# Side-chain replacements in a minibinder against a response regulatory domain

The target is a response regulatory domain-containing protein from Paenibacillaceae: MKNSMTMPKIKVLIVEDDHLIAKRYQMILSKDEQIEFVGRASSGYEGTMLAALNKPDIILMDIELEDKQAGLRATSEILNYMPEIKIVILTVCETDDTVFRAFELGAMNYLLKNMPANAILDAVKDAYYDRPSLHANIAGKITREFKRIKTTEDSLLHNFYILTQLTPTELEVLELLMKDYTRQEICKLRHVEPSTLKSQINSILKKFNKSSVQEIVPALRELHIPQILSQRKGKQSLF

The starting design is an 80-residue minibinder: MSEEEGRLRLYQAIARELEEAERFLERLYEERKAEGLGDEAEEVLALLERIRRETAEARATAEFYERLIAALRRARRRRQ

Predicted structure:
């Protein structure tokens, strides 16, 4: 219920290309006297333009607009130039990896598009007032932990995260290094030139932010990574 | 399948909410007619007809996703 004296309205922009979904959110927003609908954009580009023109407090941003990356590009652009705007991501499912990338870019919250009206209104108000959101707490904690892990460099989880970033070729080279093959032996086994292997090892070292193989291999060996990699190859035969 | 199921649930929610709006507008239309407010009644009827079309669109979209999910499940079973 609006306080009749001086409460400012929360200005909300919707970025959504489906007219039924956009109308649903507009109808939901209209039920709360504290909220002012200030426009609807049907693309990430239009969303960025309307954010500059209408200066909303909150944007409800669909990630998948004109393409699967348009919502992320718009989020990045808006927060770079108008960082006071708070962006709430809209998604159809919780397992969308793009939600985690959106939090990395600075999105405030996310919502499942099918949530009831009161949950959507509460999420808008929580974002405006910087209050905890049930859905944002879990995703935000996961994102902050990945960022913290990257900065500590030697943590168990950091090393495992880096392994997920390696190409299949880099994993094969790393596996041979962990088995104590010499570079000459690796070149022979993999049928590559020494300059090619040097480039592959340098790419691995860069991803681990280390200067030598000796800084990487002992920690990974303690994590039983050779055994994990062997089990991954066995499961790959199912493909 | 979880994306398709998410879209099904979404359009089903849209349709249910629009159907609630239809019921409210149907009552409002009858009330305005009974009160002798014919011009207001005709405005309510015009809005009701628009909402009915949007409800039909949401239901048709939900039915499309129901059939898509069933077809994907059948295709998965044949491959197994």
């Amino acid at each position: 219920m609006k306080n009749s004296m001086t409460m400012p309205k929360i200005k909300v922009l919707i970025v959504e290309d489906d007219h039924l979904i956009a109308k649903r959110y507009q109808m939901i927003l209209s039920k709360d006297e504290q909220i002012e609908f200030v426009g609807r954009a049907s693309s990430g580009y239009e969303g960025t333009m309307l954010a500059a023109l209408n200066k909303p407090d909150i944007i409800l941003m669909d990630i998948e607009l004109e393409d699967k990356q348009a919502g992320l590009r718009a989020t990045s652009e808006i927060l770079n130039y108008m960082p006071e705007i708070k962006i709430v991501i809209l998604t159809v499912c919780e397992t969308d990896d793009t939600v985690f990338r959106a939090f990395e870019l600075g999105a405030m919250n996310y919502l499942l598009k099918n949530m009831p009206a009161n949950a959507i209104l509460d999420a808008v108000k929580d974002a405006y007032y910087d209050r905890p959101s049930l859905h944002a707490n879990i995703a935000g904690k996961i994102t902050r932990e990945f960022k913290r892990i990257k900065t500590t460099e030697d943590s168990l989880l950091h090393n495992f995260y880096i392994l997920t970033q390696l190409t299949p070729t880099e994993l094969e080279v790393l596996e041979l290094l962990m088995k104590d093959y010499t570079r000459q032996e690796i070149c022979k086994l993999r049928h590559v030139e020494p300059s090619t292997l040097k480039s592959q090892i340098n790419s691995i070292l860069k991803k681990f932010n280390k200067s030598s193989v000796q800084e990487i291999v002992p920690a990974l060996r303690e994590l039983h990574i050779p055994q994990i990699l062997s089990q991954r190859k066995g499961k790959q035969s199912l493909f | 399948m979880s994306e398709e199921e998410g879209r099904l649930r979404l359009y089903q929610a849209i349709a249910r909410e629009l159907e609630e709006a239809e019921r409210f507008l149907e009552r409002l239309y009858e009330e305005r007619k009974a009160e002798g407010l014919g011009d207001e009644a005709e405005e309510v009827l015009a809005l009701l007809e628009r909402i009915r079309r949007e409800t039909a669109e949401a239901r048709a979209t939900a039915e499309f996703y129901e059939r898509l999910i069933a077809a994907l499940r059948r295709a998965r079973r044949r491959r197994q």

The target site combines helical residues (His19, Leu20, Ile21, Lys23, Arg24 and Met27) with loop residues (Asp18, Glu64, Val92, Cys93, Lys113 and Asn114). It presents a mix of hydrophobic and polar side chains to binder helices 1 and 2. Every structure and outcome here is predicted, and nothing comes from binding measurements.

1. If the binder carried Ile14→Lys/Glu57→Arg, would its predicted binding get stronger? No, it would weaken instead. Ile14 originally rests against target Leu20, Ile21 and Arg24, while Glu57 hydrogen-bonds to target His19. The variant cannot be placed reliably, but new positive charges probably suit neither the hydrophobic patch nor its basic neighbors.

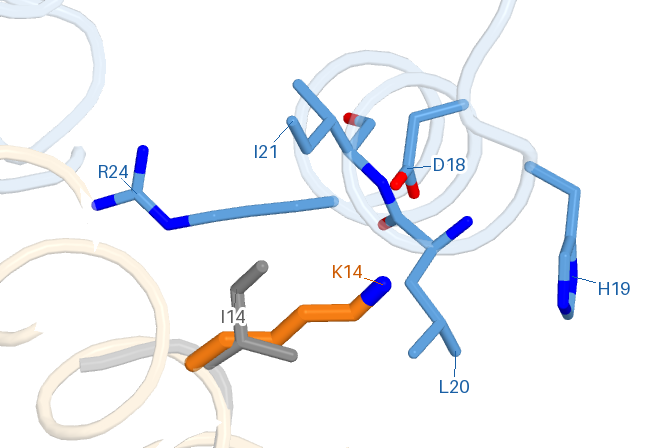
Ile14→Lys overlaid on the earlier pose, with the old side chain gray, the new one orange, and target residues including Leu20, Ile21 and Arg24 blue. Each close-up shows one of several predicted models, with close polar atoms joined by dashes; the text follows the consensus of the predictions, so the two can differ.

2. Does Arg7→Leu/Ile14→Lys/Glu17→Asp reduce predicted binding? Yes, it reduces it, leaving the pose uncertain. Binder Arg7 and Glu17 form salt bridges with target Glu64 and Arg24, respectively. Leucine cannot make the first, aspartate may fall short of the second, and lysine again brings charge to a hydrophobic contact.

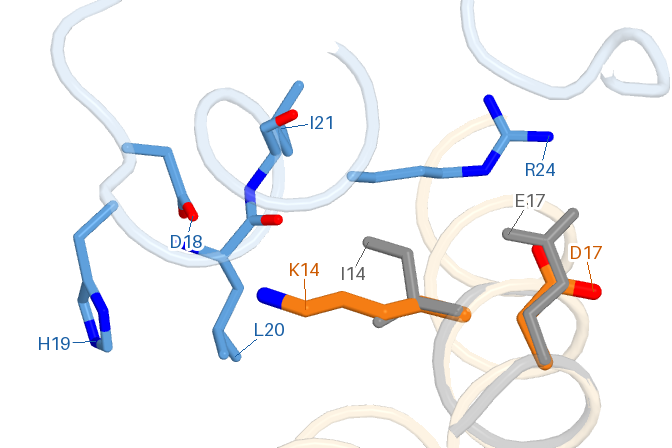
Ile14→Lys/Glu17→Asp overlaid on the earlier pose, near target Leu20, Ile21 and Arg24.

3. Does the Leu10→Met/Glu54→Trp variant lose predicted affinity? Yes, affinity is lost. Leu10 nestles against target Ile21, Lys113 and Asn114, and Glu54 pairs with target Lys23. Tryptophan gives up that charge pairing, though without a dependable structure neither replacement can be singled out.

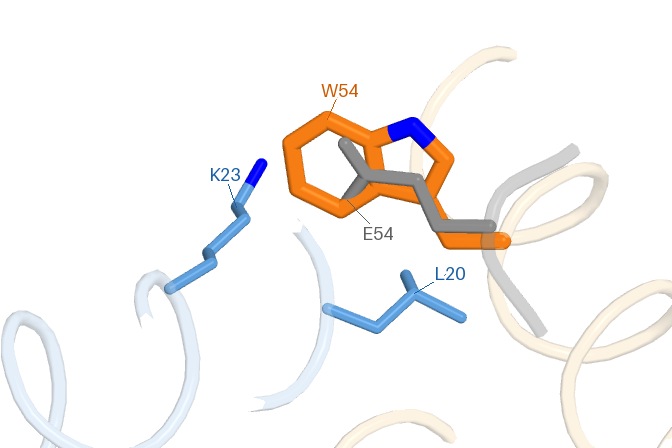
Glu54→Trp overlaid on the earlier pose, near target Leu20 and Lys23.

4. With Tyr11→His/Ile14→Met, would modelled binding get stronger? No, it would weaken, and the new contacts are unclear. Tyr11 hydrogen-bonds to target Asp18 and lies against Ile21. The shorter histidine may miss that bond, and flexible methionine may fit less snugly than Ile14.

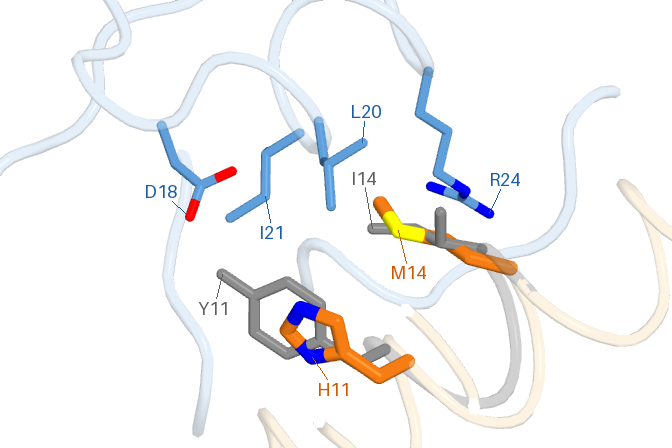
Tyr11→His/Ile14→Met overlaid on the earlier pose, near target Asp18, Leu20, Ile21 and Arg24.

5. Does Gly6→Leu/Tyr11→His reduce computed binding? Yes, it does, and no convincing complex emerges. Gly6 only grazes target Val92, so leucine might crowd that loop. Alternatively, losing the tyrosine's bond to target Asp18 could explain the decline.

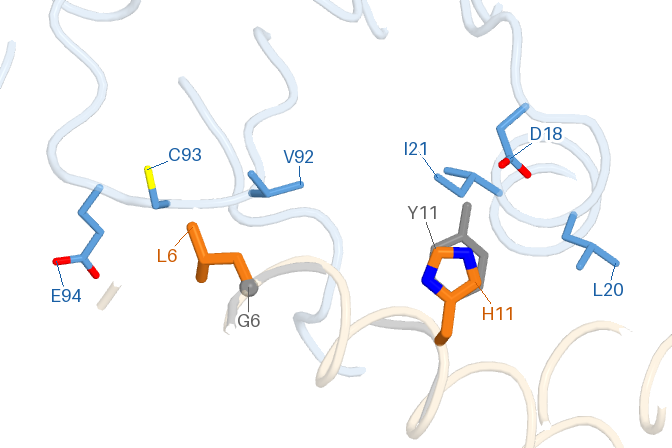
Gly6→Leu/Tyr11→His overlaid on the earlier pose, near target Asp18, Ile21 and Val92.

6. Does the Glu54→Phe/Glu57→Leu/Ala58→Leu variant lose predicted affinity? Yes, affinity falls. All three helix 2 positions lie near target Leu20, but the glutamates also make polar bonds to target Lys23 and His19. The variant's placement is unresolved; added hydrophobic bulk apparently fails to repay those bonds.

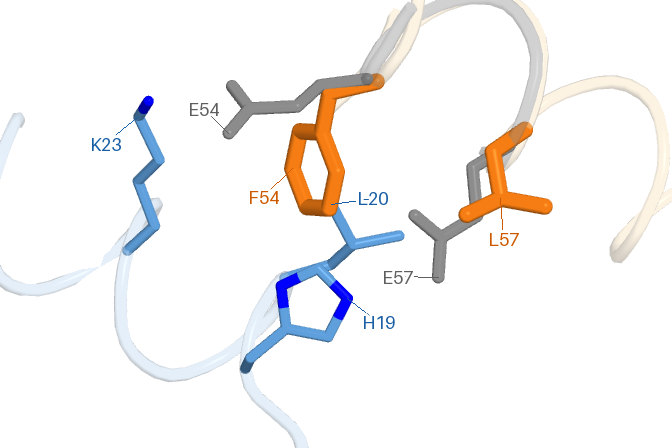
Glu54→Phe/Glu57→Leu overlaid on the earlier pose, near target His19, Leu20 and Lys23.

7. If the binder carried Leu10→Glu/Ile14→Gln/Glu54→Asp, would predicted binding strengthen? No, it would weaken instead, with no trustworthy pose. Leu10 and Ile14 together cover target Ile21, and polar side chains are probably costly to bury there. The effect of aspartate, which keeps the charge at position 54, cannot be separated out.

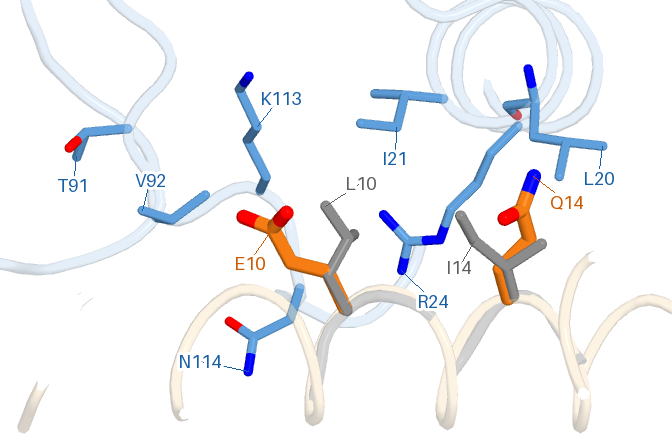
Leu10→Glu/Ile14→Gln overlaid on the earlier pose, near target Leu20, Ile21 and Lys113.

8. Does Leu10→Trp/Glu17→Tyr reduce modelled binding? Yes, it reduces it. The new contacts are unknown, but tryptophan may be too large for the space beside target Ile21 and Lys113, and tyrosine cannot keep the salt bridge to target Arg24.

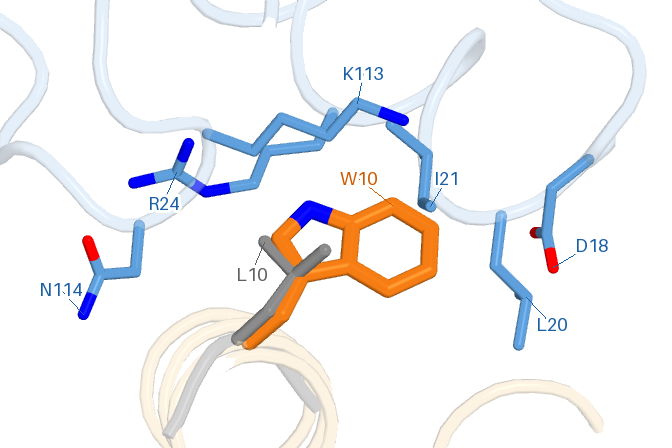
Leu10→Trp overlaid on the earlier pose, near target Ile21, Lys113 and Asn114.

9. Does the Ala21→Tyr/Glu54→Asp variant lose predicted affinity? No, it gains a great deal. Ala21 makes no lasting contact, whereas Tyr21 reaches target Met27. Asp54 keeps the salt bridge to target Lys23 and the contact with Leu20, though it no longer packs along the lysine. The ring plausibly extends the hydrophobic interface, but either replacement may contribute. Both are carried forward.

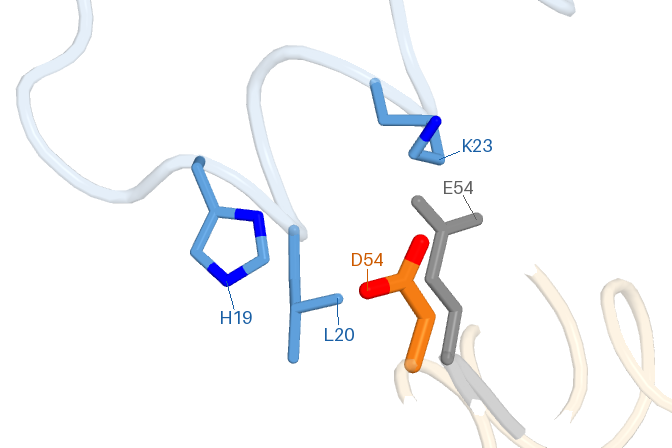
Glu54→Asp with target His19, Leu20 and Lys23.

10. If the best design so far carried Glu3→Leu/Arg7→Glu/Glu57→Tyr, would predicted binding get stronger? No, it would weaken sharply, and the pose becomes doubtful. Replacing Glu3 removes a like charge near target Glu64, but also a salt bridge to target Lys68. Glu7 probably repels Glu64 where arginine attracted it, and Tyr57 may disturb the bond to target His19.

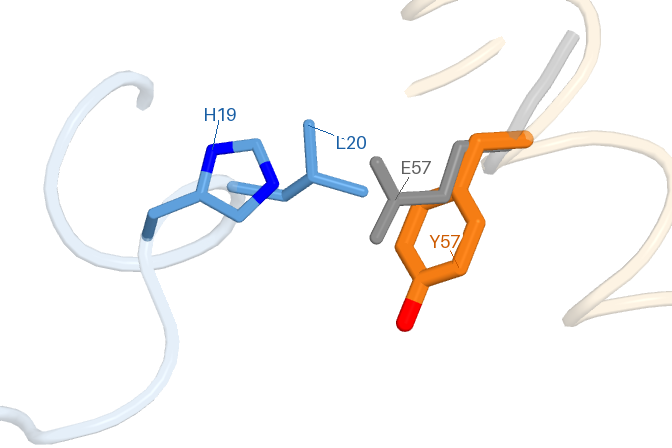
Glu57→Tyr overlaid on the earlier pose, near target His19 and Leu20.

11. Does Glu3→Asn/Tyr11→Trp/Glu17→Leu reduce computed binding? Yes, greatly. The variant lacks the charges that pair with target Lys68 and Arg24 and the hydroxyl that bonds to target Asp18. These losses may explain why it finds no settled position.

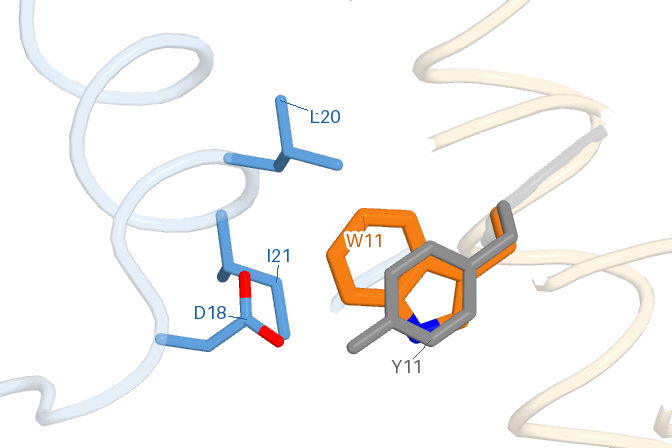
Tyr11→Trp overlaid on the earlier pose, near target Asp18, Leu20 and Ile21.

12. Does the Leu10→Met/Glu57→Gln variant lose predicted affinity? Yes, much affinity is lost. Both replacements are conservative, and no reliable contacts are available to explain the drop. Leucine's branched shape against target Ile21 may matter, as may glutamate's charge beside target His19.

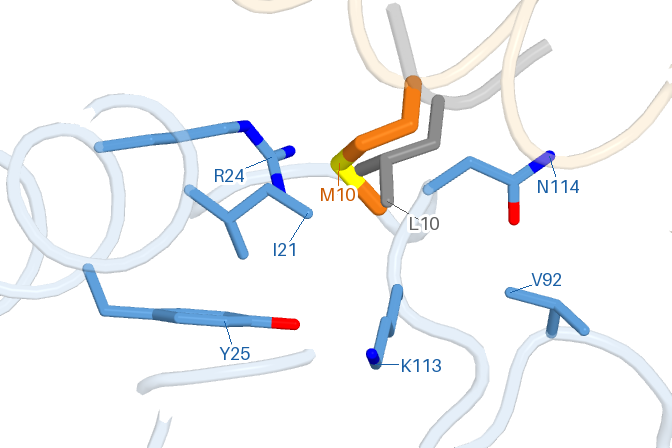
Leu10→Met with target Ile21, Lys113 and Asn114.

13. With Arg7→Val/Leu10→Glu/Tyr21→Phe, would modelled binding get stronger? No, it would weaken greatly, leaving no clear binding arrangement. Likely causes are the lost salt bridge to target Glu64 and a charge placed against target Ile21. Phe21 retains a ring that could meet target Met27, so the value of the hydroxyl remains unknown.

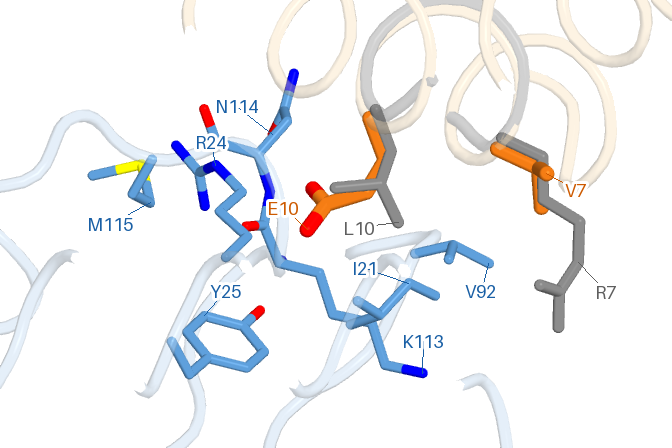
Arg7→Val/Leu10→Glu overlaid on the earlier pose, near target Ile21, Val92, Lys113 and Asn114.

14. Does Glu17→Tyr/Glu57→Tyr reduce predicted binding? Yes, by a wide margin. The glutamates tie helix 1 to target Arg24 and helix 2 to target His19. Bulky neutral rings presumably substitute poorly, although the complex is too uncertain to show how.

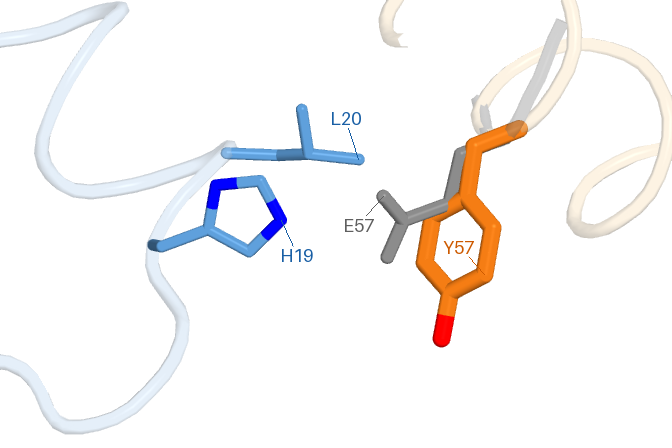
Glu57→Tyr overlaid on the earlier pose, near target His19 and Leu20.

15. Does the Gly6→Ala/Ile51→Thr variant lose predicted affinity? No, it gains affinity. Ala6 sits against target Val92, which glycine hardly reaches, while position 51 only brushes target Lys23 before and after. The added methyl may fill a small gap and steady helix 1, though it is not tested alone. Both replacements join the best design so far.

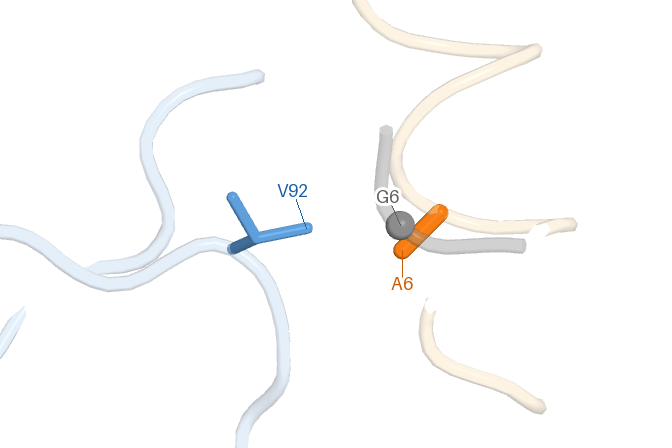
Gly6→Ala with target Val92.

16. If the binder carried Met1→Pro/Leu10→Thr/Gly38→Asp, would computed binding strengthen? No, it would become far weaker. Thr10 still meets target Ile21 and Lys113 but loses leucine's contact with Asn114. Position 1 continues to skim target Cys93, and position 38 has no steady contact either way. The smaller, more polar threonine is a plausible cause, though the others could affect the binder's fold.

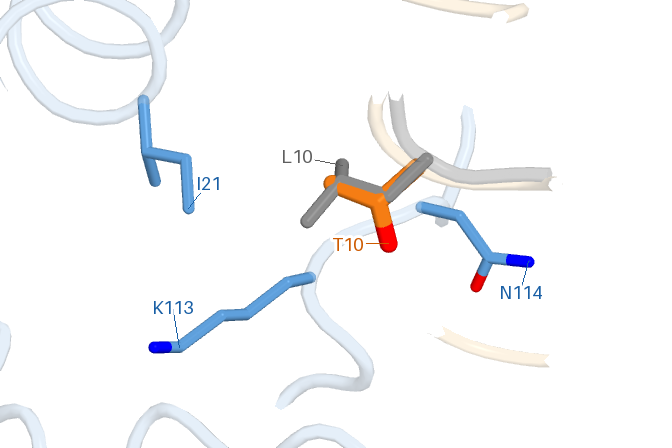
Leu10→Thr with target Ile21, Lys113 and Asn114.

17. Does Arg9→Glu/Ala13→Ile/Phe24→Trp reduce predicted binding? No, it increases it. Glu9 hydrogen-bonds to target Asn114, which arginine scarcely touches, and Ile13 leans on the same residue where alanine makes no stable contact. Binder position 24 stays off the interface. Better engagement of this loop probably explains the gain, and all three replacements are kept.

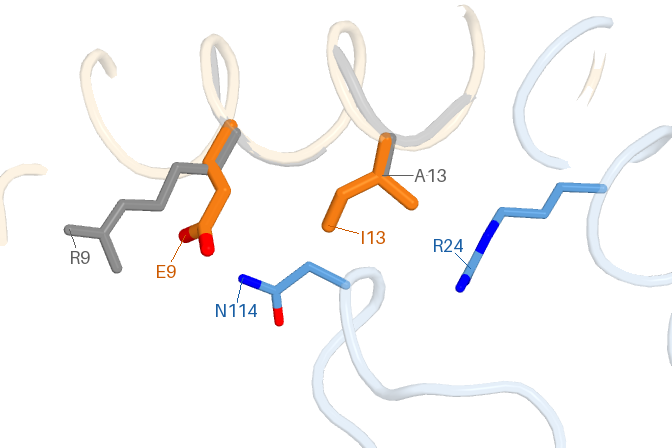
Arg9→Glu/Ala13→Ile with target Arg24 and Asn114.

18. Does the Ile14→Val/Leu18→Ile variant lose predicted affinity? No, affinity is about the same. Val14 retains contact with target Leu20 and Arg24 but not Ile21, and Ile18 meets target Lys23 as leucine does. Binder Asp54 gains packing against Lys23, while Tyr11 and Glu57 lose theirs against target Leu20 and His19, respectively. These shifts seem to balance, and the best design so far stays unchanged.

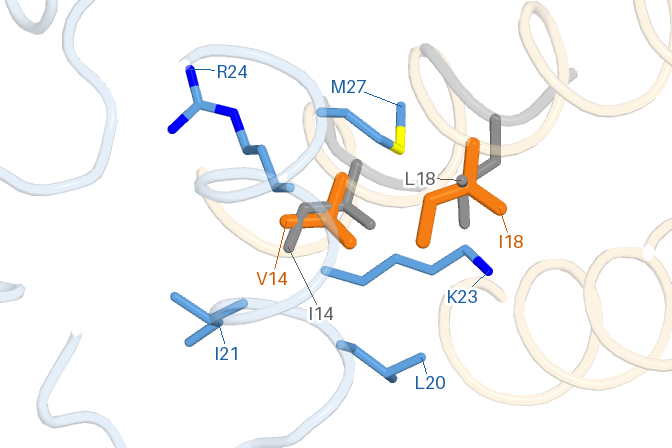
Ile14→Val/Leu18→Ile with target Leu20, Ile21, Lys23 and Arg24.

The best design overall comes from trial 17: MSEEEARLELYQIIARELEEYERWLERLYEERKAEGLGDEAEEVLALLERTRRDTAEARATAEFYERLIAALRRARRRRQ

It carries Gly6→Ala/Arg9→Glu/Ala13→Ile/Ala21→Tyr/Phe24→Trp/Ile51→Thr/Glu54→Asp. Its interface is modelled with confidence, and it is predicted to bind far better than the starting design.

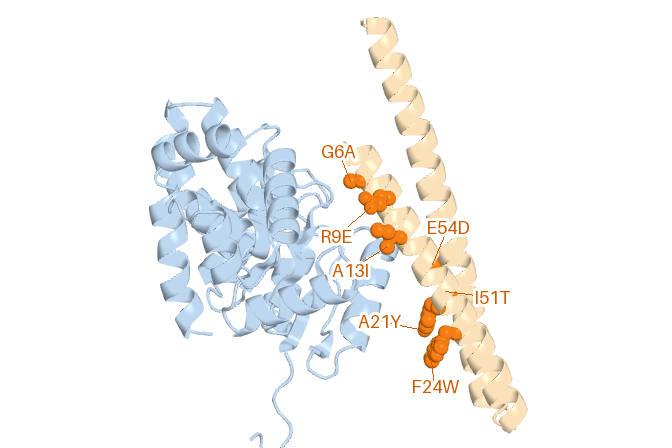
The final complex, with the target pale blue, the binder pale orange and side chains that differ from the start as orange spheres.

The predictions favor a hydrophobic stripe along binder helix 1 with polar partners around it, although every trial combines replacements, so individual preferences are inferred. At the center, Leu10, Tyr11 and Ile14 cover target Leu20 and Ile21, and the tyrosine also bonds to target Asp18. Valine appears tolerated at position 14. The stronger predicted designs extend this stripe with a small Ala6 against target Val92, a branched Ile13 against target Asn114 and an aromatic Tyr21 against target Met27.

Around the stripe, the predictions favor acidic binder side chains: Glu9 for target Asn114, Glu17 for Arg24, Asp54 for Lys23 and Glu57 for His19. They also favor keeping binder Arg7, which finally rests on target Val92 without its earlier salt bridge. They argue against charged or polar residues at binder positions 10 and 14, other rings in place of Tyr11, and hydrophobic or aromatic substitutes for the acids at 17, 54 and 57. Leu10 is best left alone, since every variant that replaces it is predicted to bind more weakly.